Side-chain swaps in a nanobody against a DUF669 protein

The target was a DUF669 domain-containing protein from Faecalibacterium: MSELNYASALAALDGEFESASAQTGGSGVPAGRYNAILKEAKIVARTGGGIALSVSFIVTEGPYKGRYAFTSYGLSKNGLPFFKGFLQMIQLPLTKLSELEKALPLFPGHMCVIDVRPDRKNPQYTMTYVDRYLGMGNVADYLKPPAQPAAQDDLIPVDEPDDFPFN

The starting nanobody, numbered sequentially rather than by an antibody scheme, was: EVQLVESGGGLVQPGGSLRLSCAASGFTFIDYIMSWVRQAPGKGLEWIGRILTETLYNYNPSLKSLVTISRDNSKNTLYLQMNSLRAEDTATYYCATTDIKTAAEGGYDYWGQGTTVTVSS

Every structure here, and every gain or loss in binding, was computed rather than measured.

The first mutant, Y57T+D109L, was predicted to bind less strongly than the starting nanobody. In the binder's CDR2, Y57 had rested against target P93, while D109 in CDR3 had no stable partner on the target. Aromatic rings sit well against proline, and the smaller threonine may have given up that fit. The mutant could not be placed reliably on the target, however, and either swap could have been responsible. The starting sequence remained the working design.

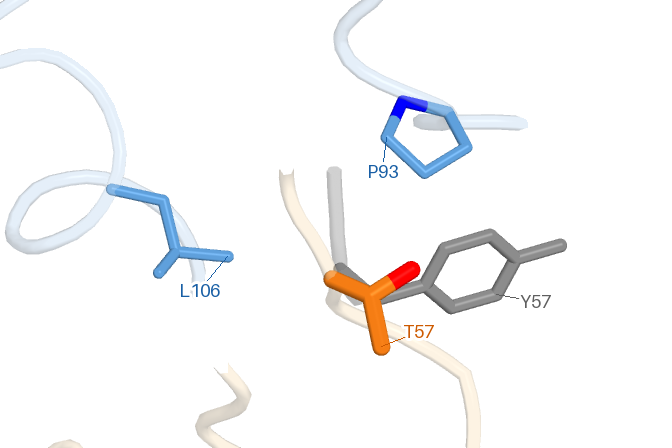
Y57T near target P93 and L106, with the old side chain in gray, the new one in orange and target residues in blue. Dashes in these pictures mark polar contacts in a single prediction; only those that persist from model to model count as bonds in the text.

The binder carrying L52T+I100L fell far short of the working design in predicted binding. Binder L52 and I100 had covered L106 and P105, respectively, hydrophobic neighbors in a target loop. No dependable complex emerged after the swaps. Threonine offers less nonpolar surface than leucine, and leucine branches at a different carbon from isoleucine, so either change could have loosened the fit.

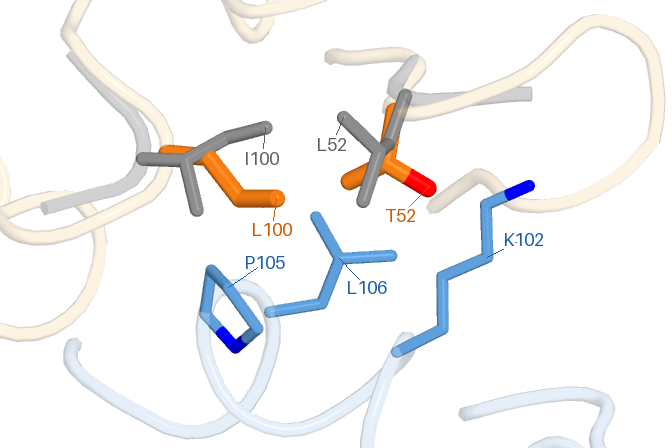
L52T+I100L laid onto the earlier design's pose, beside target K102, P105 and L106.

The sequence containing L56I+Y108D was computed to bind much more loosely. Binder L56 had leaned on K102 and A103 in a target helix, and binder Y108 had made no lasting contact. The new side chains' positions were uncertain. Isoleucine's branch near the backbone may have suited the helix poorly, or trading an aromatic ring for a charge may have unsettled CDR3.

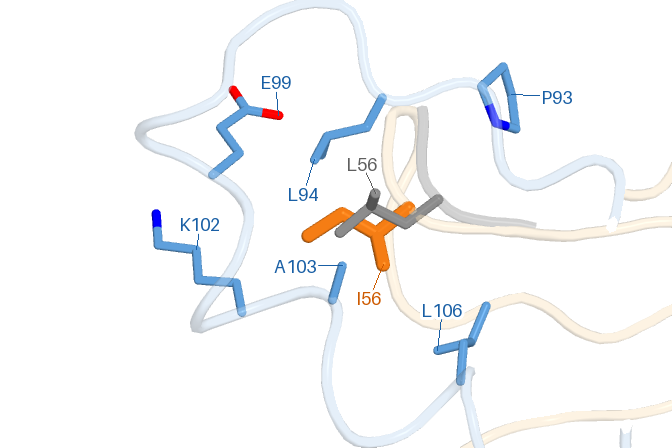
L56I among target P93, L94, E99, K102, A103 and L106.

When I33W+I100F was made, predicted affinity dropped sharply. I33 in the binder's CDR1 had touched target P105 and L106, with binder I100 also meeting P105. Both replacements were hydrophobic but bulkier, and the mutant had no convincing binding orientation. One plausible reading is that the space around this target loop was too tight for the added rings.

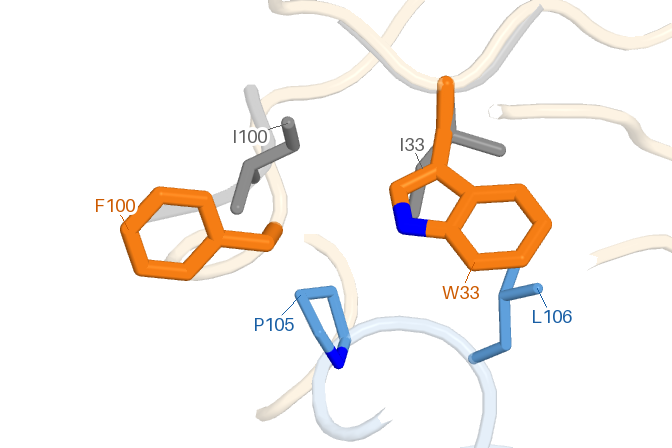
I33W+I100F overlaid on the earlier design's pose, with target P105 and L106.

With T55S+Y108F, modelled binding weakened greatly. Binder T55 had formed a hydrogen bond to target E99. Serine kept the hydroxyl needed for such a bond, and phenylalanine removed only a hydroxyl from binder Y108, which had no regular target partner. The old contacts did not explain so large a loss, and the new ones could not be established.

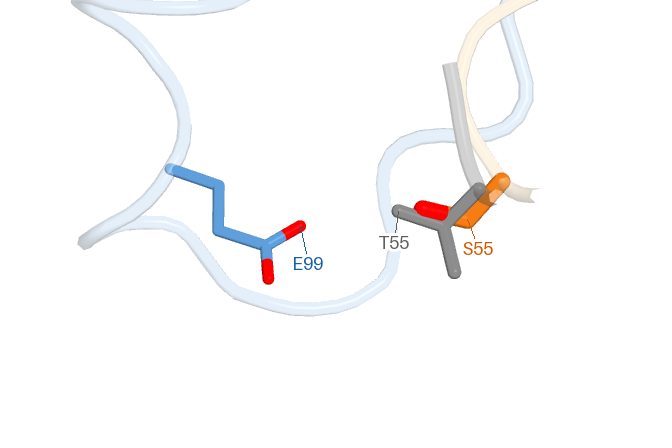
T55S next to target E99.

For A103I+G106N, the predicted effect on binding was favorable. In the binder's CDR3, A103 had reached only target P105, whereas isoleucine lay against both P105 and P108. A larger hydrophobic side chain plausibly made better use of the two proline rings. Binder position 106 stayed peripheral: glycine had grazed target N138, V139 and A140, and asparagine grazed A140 and L143.

Elsewhere, binder W47 gained contact with target G137 and N138, and binder E105 came close to the similarly charged target E40. Hydrogen bonds were lost between binder T55 and target E99, and between the backbone of binder G107 and target N138. The net gain could not be assigned to one swap, and both were carried into the working design.

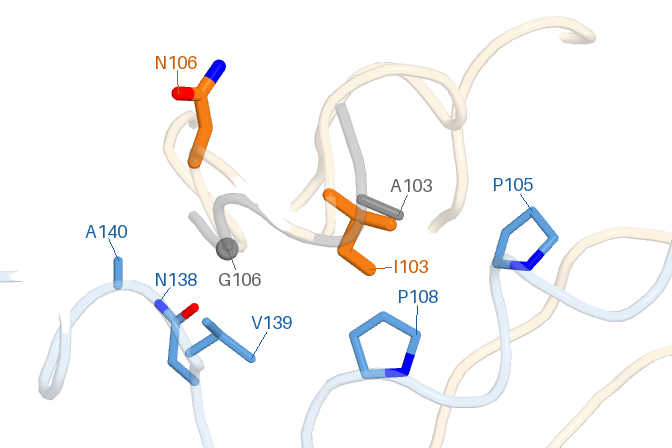
A103I+G106N with target P105, P108, N138, V139 and A140.

The N58Q+N106G mutant was expected to bind more strongly than this updated working design. Binder N58 had rested on target L106 and H110. Glutamine, one carbon longer, formed hydrogen bonds to target H110 and to the backbone of target I90 and L106, while fitting against Q91, L92 and L106. The extra reach probably let its amide meet polar groups that asparagine could not.

The other swap returned binder position 106 to glycine and its original light contacts. Binder G107 regained its backbone bond to target N138, binder E105 no longer crowded target E40, and binder W47 gave up its added contacts. Since this reversal may also have helped, glutamine could not take sole credit. The working design now differed from the start by N58Q+A103I.

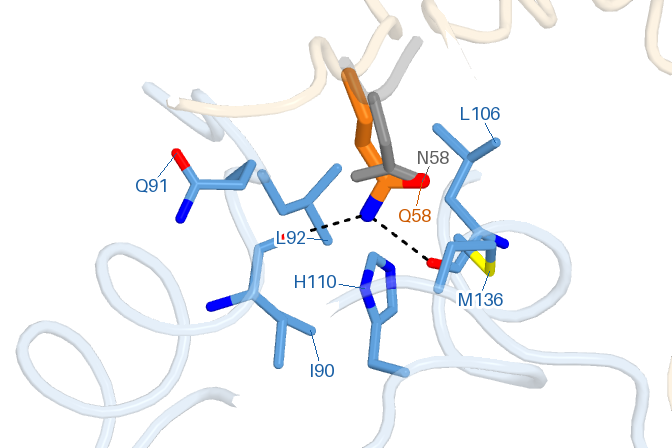
N58Q among target I90, Q91, L92, L106, H110 and M136.

Carrying L56D+Y57F, the binder badly underperformed the working design in the predictions. Binder L56 had lain against target K102 and A103, and binder Y57 against target P93, but no trustworthy arrangement was found for their replacements. Aspartate might look like a partner for the lysine, yet it removes hydrophobic surface and is costly to shield from water. That may have hurt, as might the loss of the tyrosine hydroxyl.

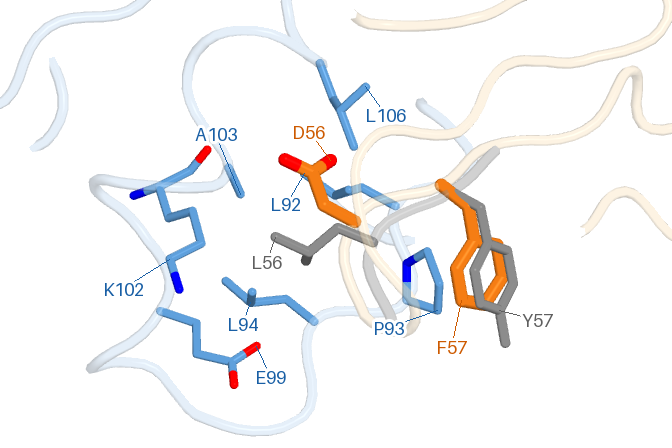
L56D+Y57F laid onto the earlier design's pose, with target residues including P93, E99, K102 and A103.

The sequence with R50S+Y57F bound far more loosely in the calculations. Binder R50 had donated hydrogen bonds to the backbone of target L106 and P108, and had also pressed against L106. Arginine's length and multiple donors suit exposed backbone carbonyls, which serine was probably too short to reach. The mutant's placement was unresolved, and the accompanying swap beside target P93 again could not be judged separately.

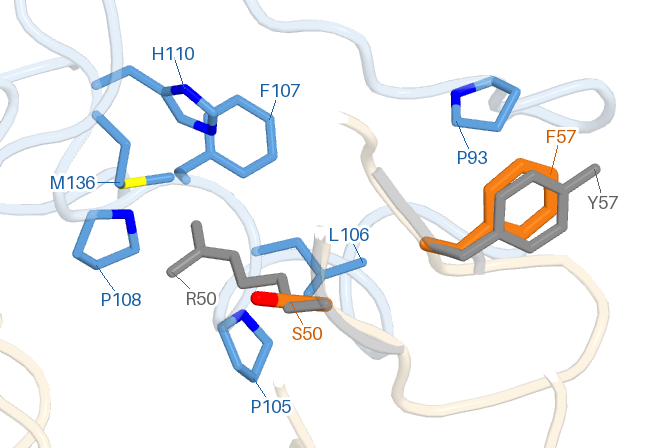
R50S+Y57F overlaid on the earlier design's pose, with target residues including P93, L106, P108 and H110.

Once R50L+T53W was introduced, computed affinity fell steeply. Leucine could offer hydrophobic contact with target L106, but its side chain could make none of binder R50's hydrogen bonds. Binder T53 had no consistent target contact, though a tryptophan there could have distorted CDR2. With no reliable structure for the mutant, both explanations remained inferences.

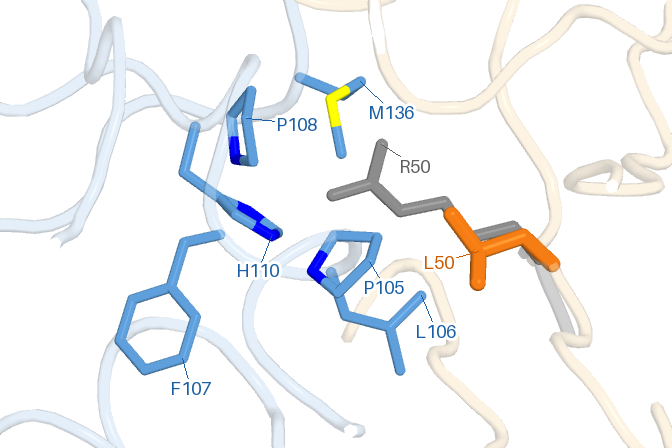
R50L laid onto the earlier design's pose, near target P105, L106, F107, P108, H110 and M136.

With L52I+Y57K, predicted binding weakened. Isoleucine at binder position 52 kept leucine's contact with target L106 and added P105. At binder position 57, however, the tyrosine's fit against target P93 gave way to a lysine that only brushed Q91, P93 and L106. Exchanging a flat ring for a flexible, charged chain seemed the likelier cause, although neither swap was tried alone.

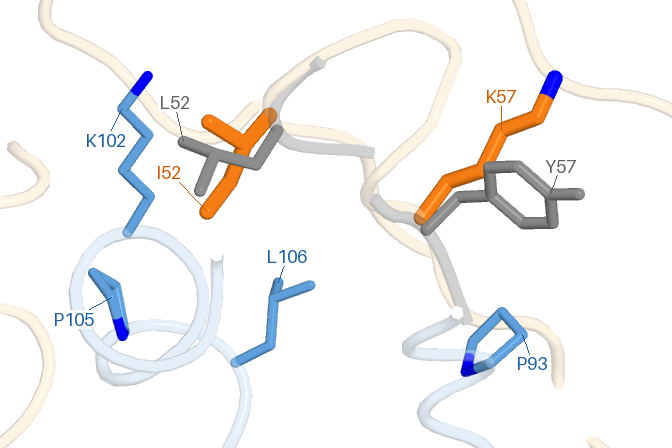
L52I+Y57K beside target P93, K102, P105 and L106.

The computed verdict on R50Q+L56W was strongly unfavorable. Glutamine can donate hydrogen bonds, but it lacks the reach and charge that binder R50 had brought to the backbone of target L106 and P108. Tryptophan may also have been too large for binder L56's place against target K102 and A103. The modelled complex was too uncertain to distinguish these possibilities.

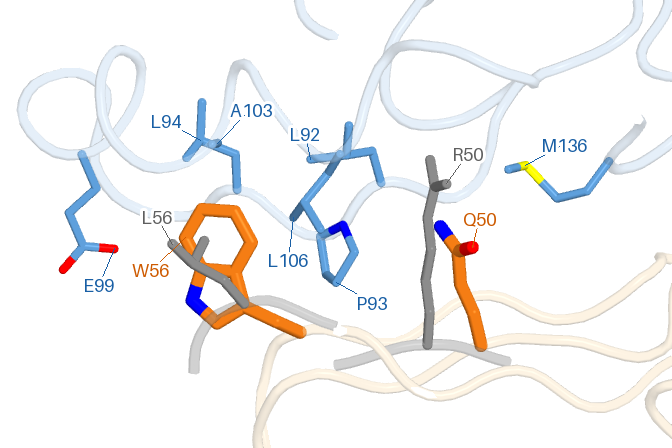
R50Q+L56W with target residues including P93, E99, A103, L106 and M136.

The T55Y+A104V mutant was predicted to bind much less strongly. Binder T55 no longer had a steady partner in the working design, while binder A104 sat against target E40 and hydrogen-bonded through its backbone to target K39. No clear bound arrangement emerged. Valine may have pushed that backbone away from the target strand, or tyrosine may have crowded CDR2.

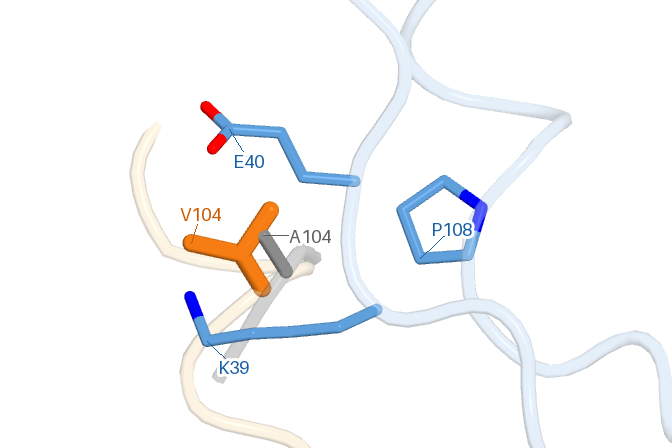
A104V near target K39, E40 and P108.

The binder carrying Y59H+D99H outperformed the working design in predicted binding. Binder position 59 only skimmed target Q91, whether as tyrosine or histidine, and binder position 99 had no persistent target contact before or after. The contacts therefore did not explain the gain. Both histidines joined the working design.

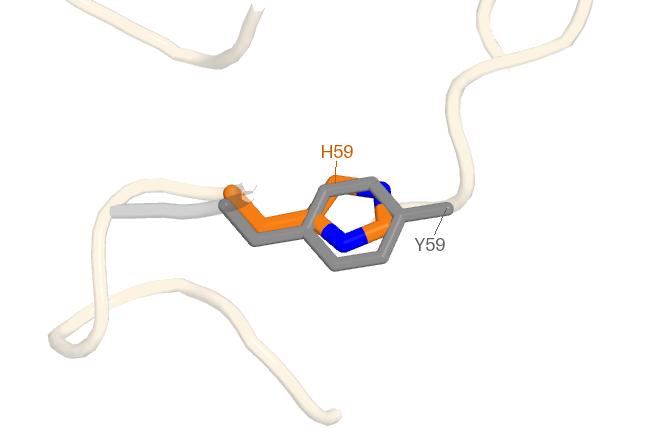
Y59H, with no target residue close enough to be drawn.

The sequence containing L52W+I100V was modelled as binding far more loosely, leaving the working design unchanged. Binder L52 had by then been touching both P105 and L106 on the target, with binder I100 still on P105. The mutant could not be positioned with confidence. Tryptophan may have overfilled one space, while the shorter valine may have left a gap in the other.

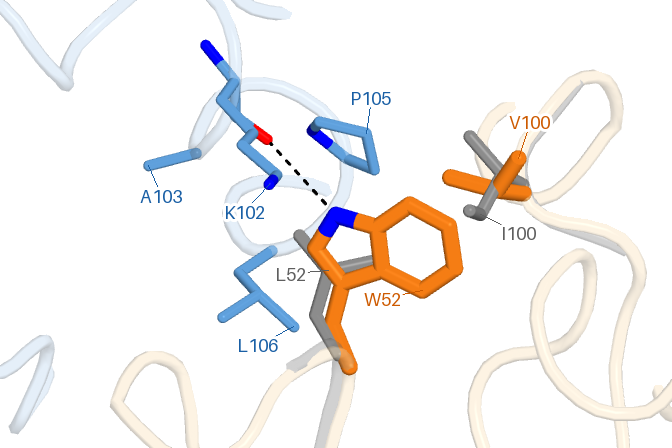
L52W+I100V beside target K102, A103, P105 and L106.

The best design overall carried N58Q+Y59H+D99H+A103I, had a confidently modelled interface, and ranked far above the start in predicted binding. Its sequence was: EVQLVESGGGLVQPGGSLRLSCAASGFTFIDYIMSWVRQAPGKGLEWIGRILTETLYQHNPSLKSLVTISRDNSKNTLYLQMNSLRAEDTATYYCATTHIKTIAEGGYDYWGQGTTVTVSS

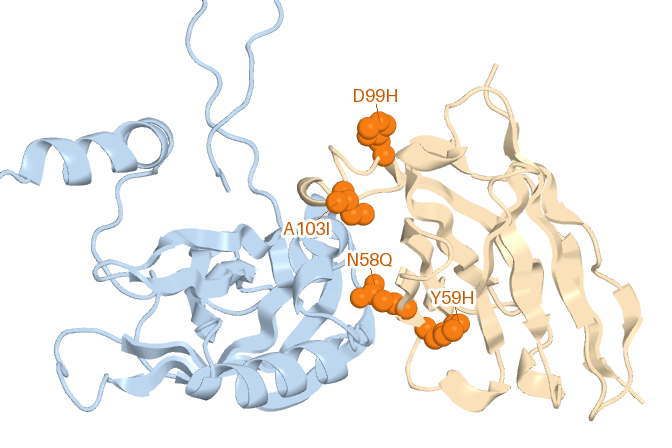
The whole final complex, with the target in pale blue, the binder in pale orange and side chains that differ from the start as orange spheres.

Taken together, the predictions favored a binder that surrounded the target loop from P105 to P108 with medium-sized aliphatic side chains. Binder I33, L52, I100 and I103 all met target P105, with L52 extending to target L106 and I103 to target P108. Long hydrogen-bonding side chains complemented them: binder R50 reached the backbone of target L106 and P108, binder Q58 reached that of target I90 and L106, and both bonded to target H110 in the final complex.

Around that center, the favored design kept binder L56 against the target helix, framework W47 on target M136, and framework P61 on target Q91 and Y133. The small binder residues A104 and G107 supplied backbone hydrogen bonds to target K39 and N138. Histidines at binder positions 59 and 99 were favored as a pair, for no evident structural reason.

The predictions disfavored mutants that shortened binder R50, put aromatic bulk at binder positions 33, 52 or 100, enlarged binder A104, or replaced binder L56 or I100 even with close relatives. Every mutant replacing binder Y57 also ranked lower, although that tyrosine was not among the final design's main contacts. Because the swaps came in pairs, these are cautions rather than verdicts on single residues. What fared best was snug aliphatic packing around the target's P105 and P108, together with polar side chains long enough to reach its backbone.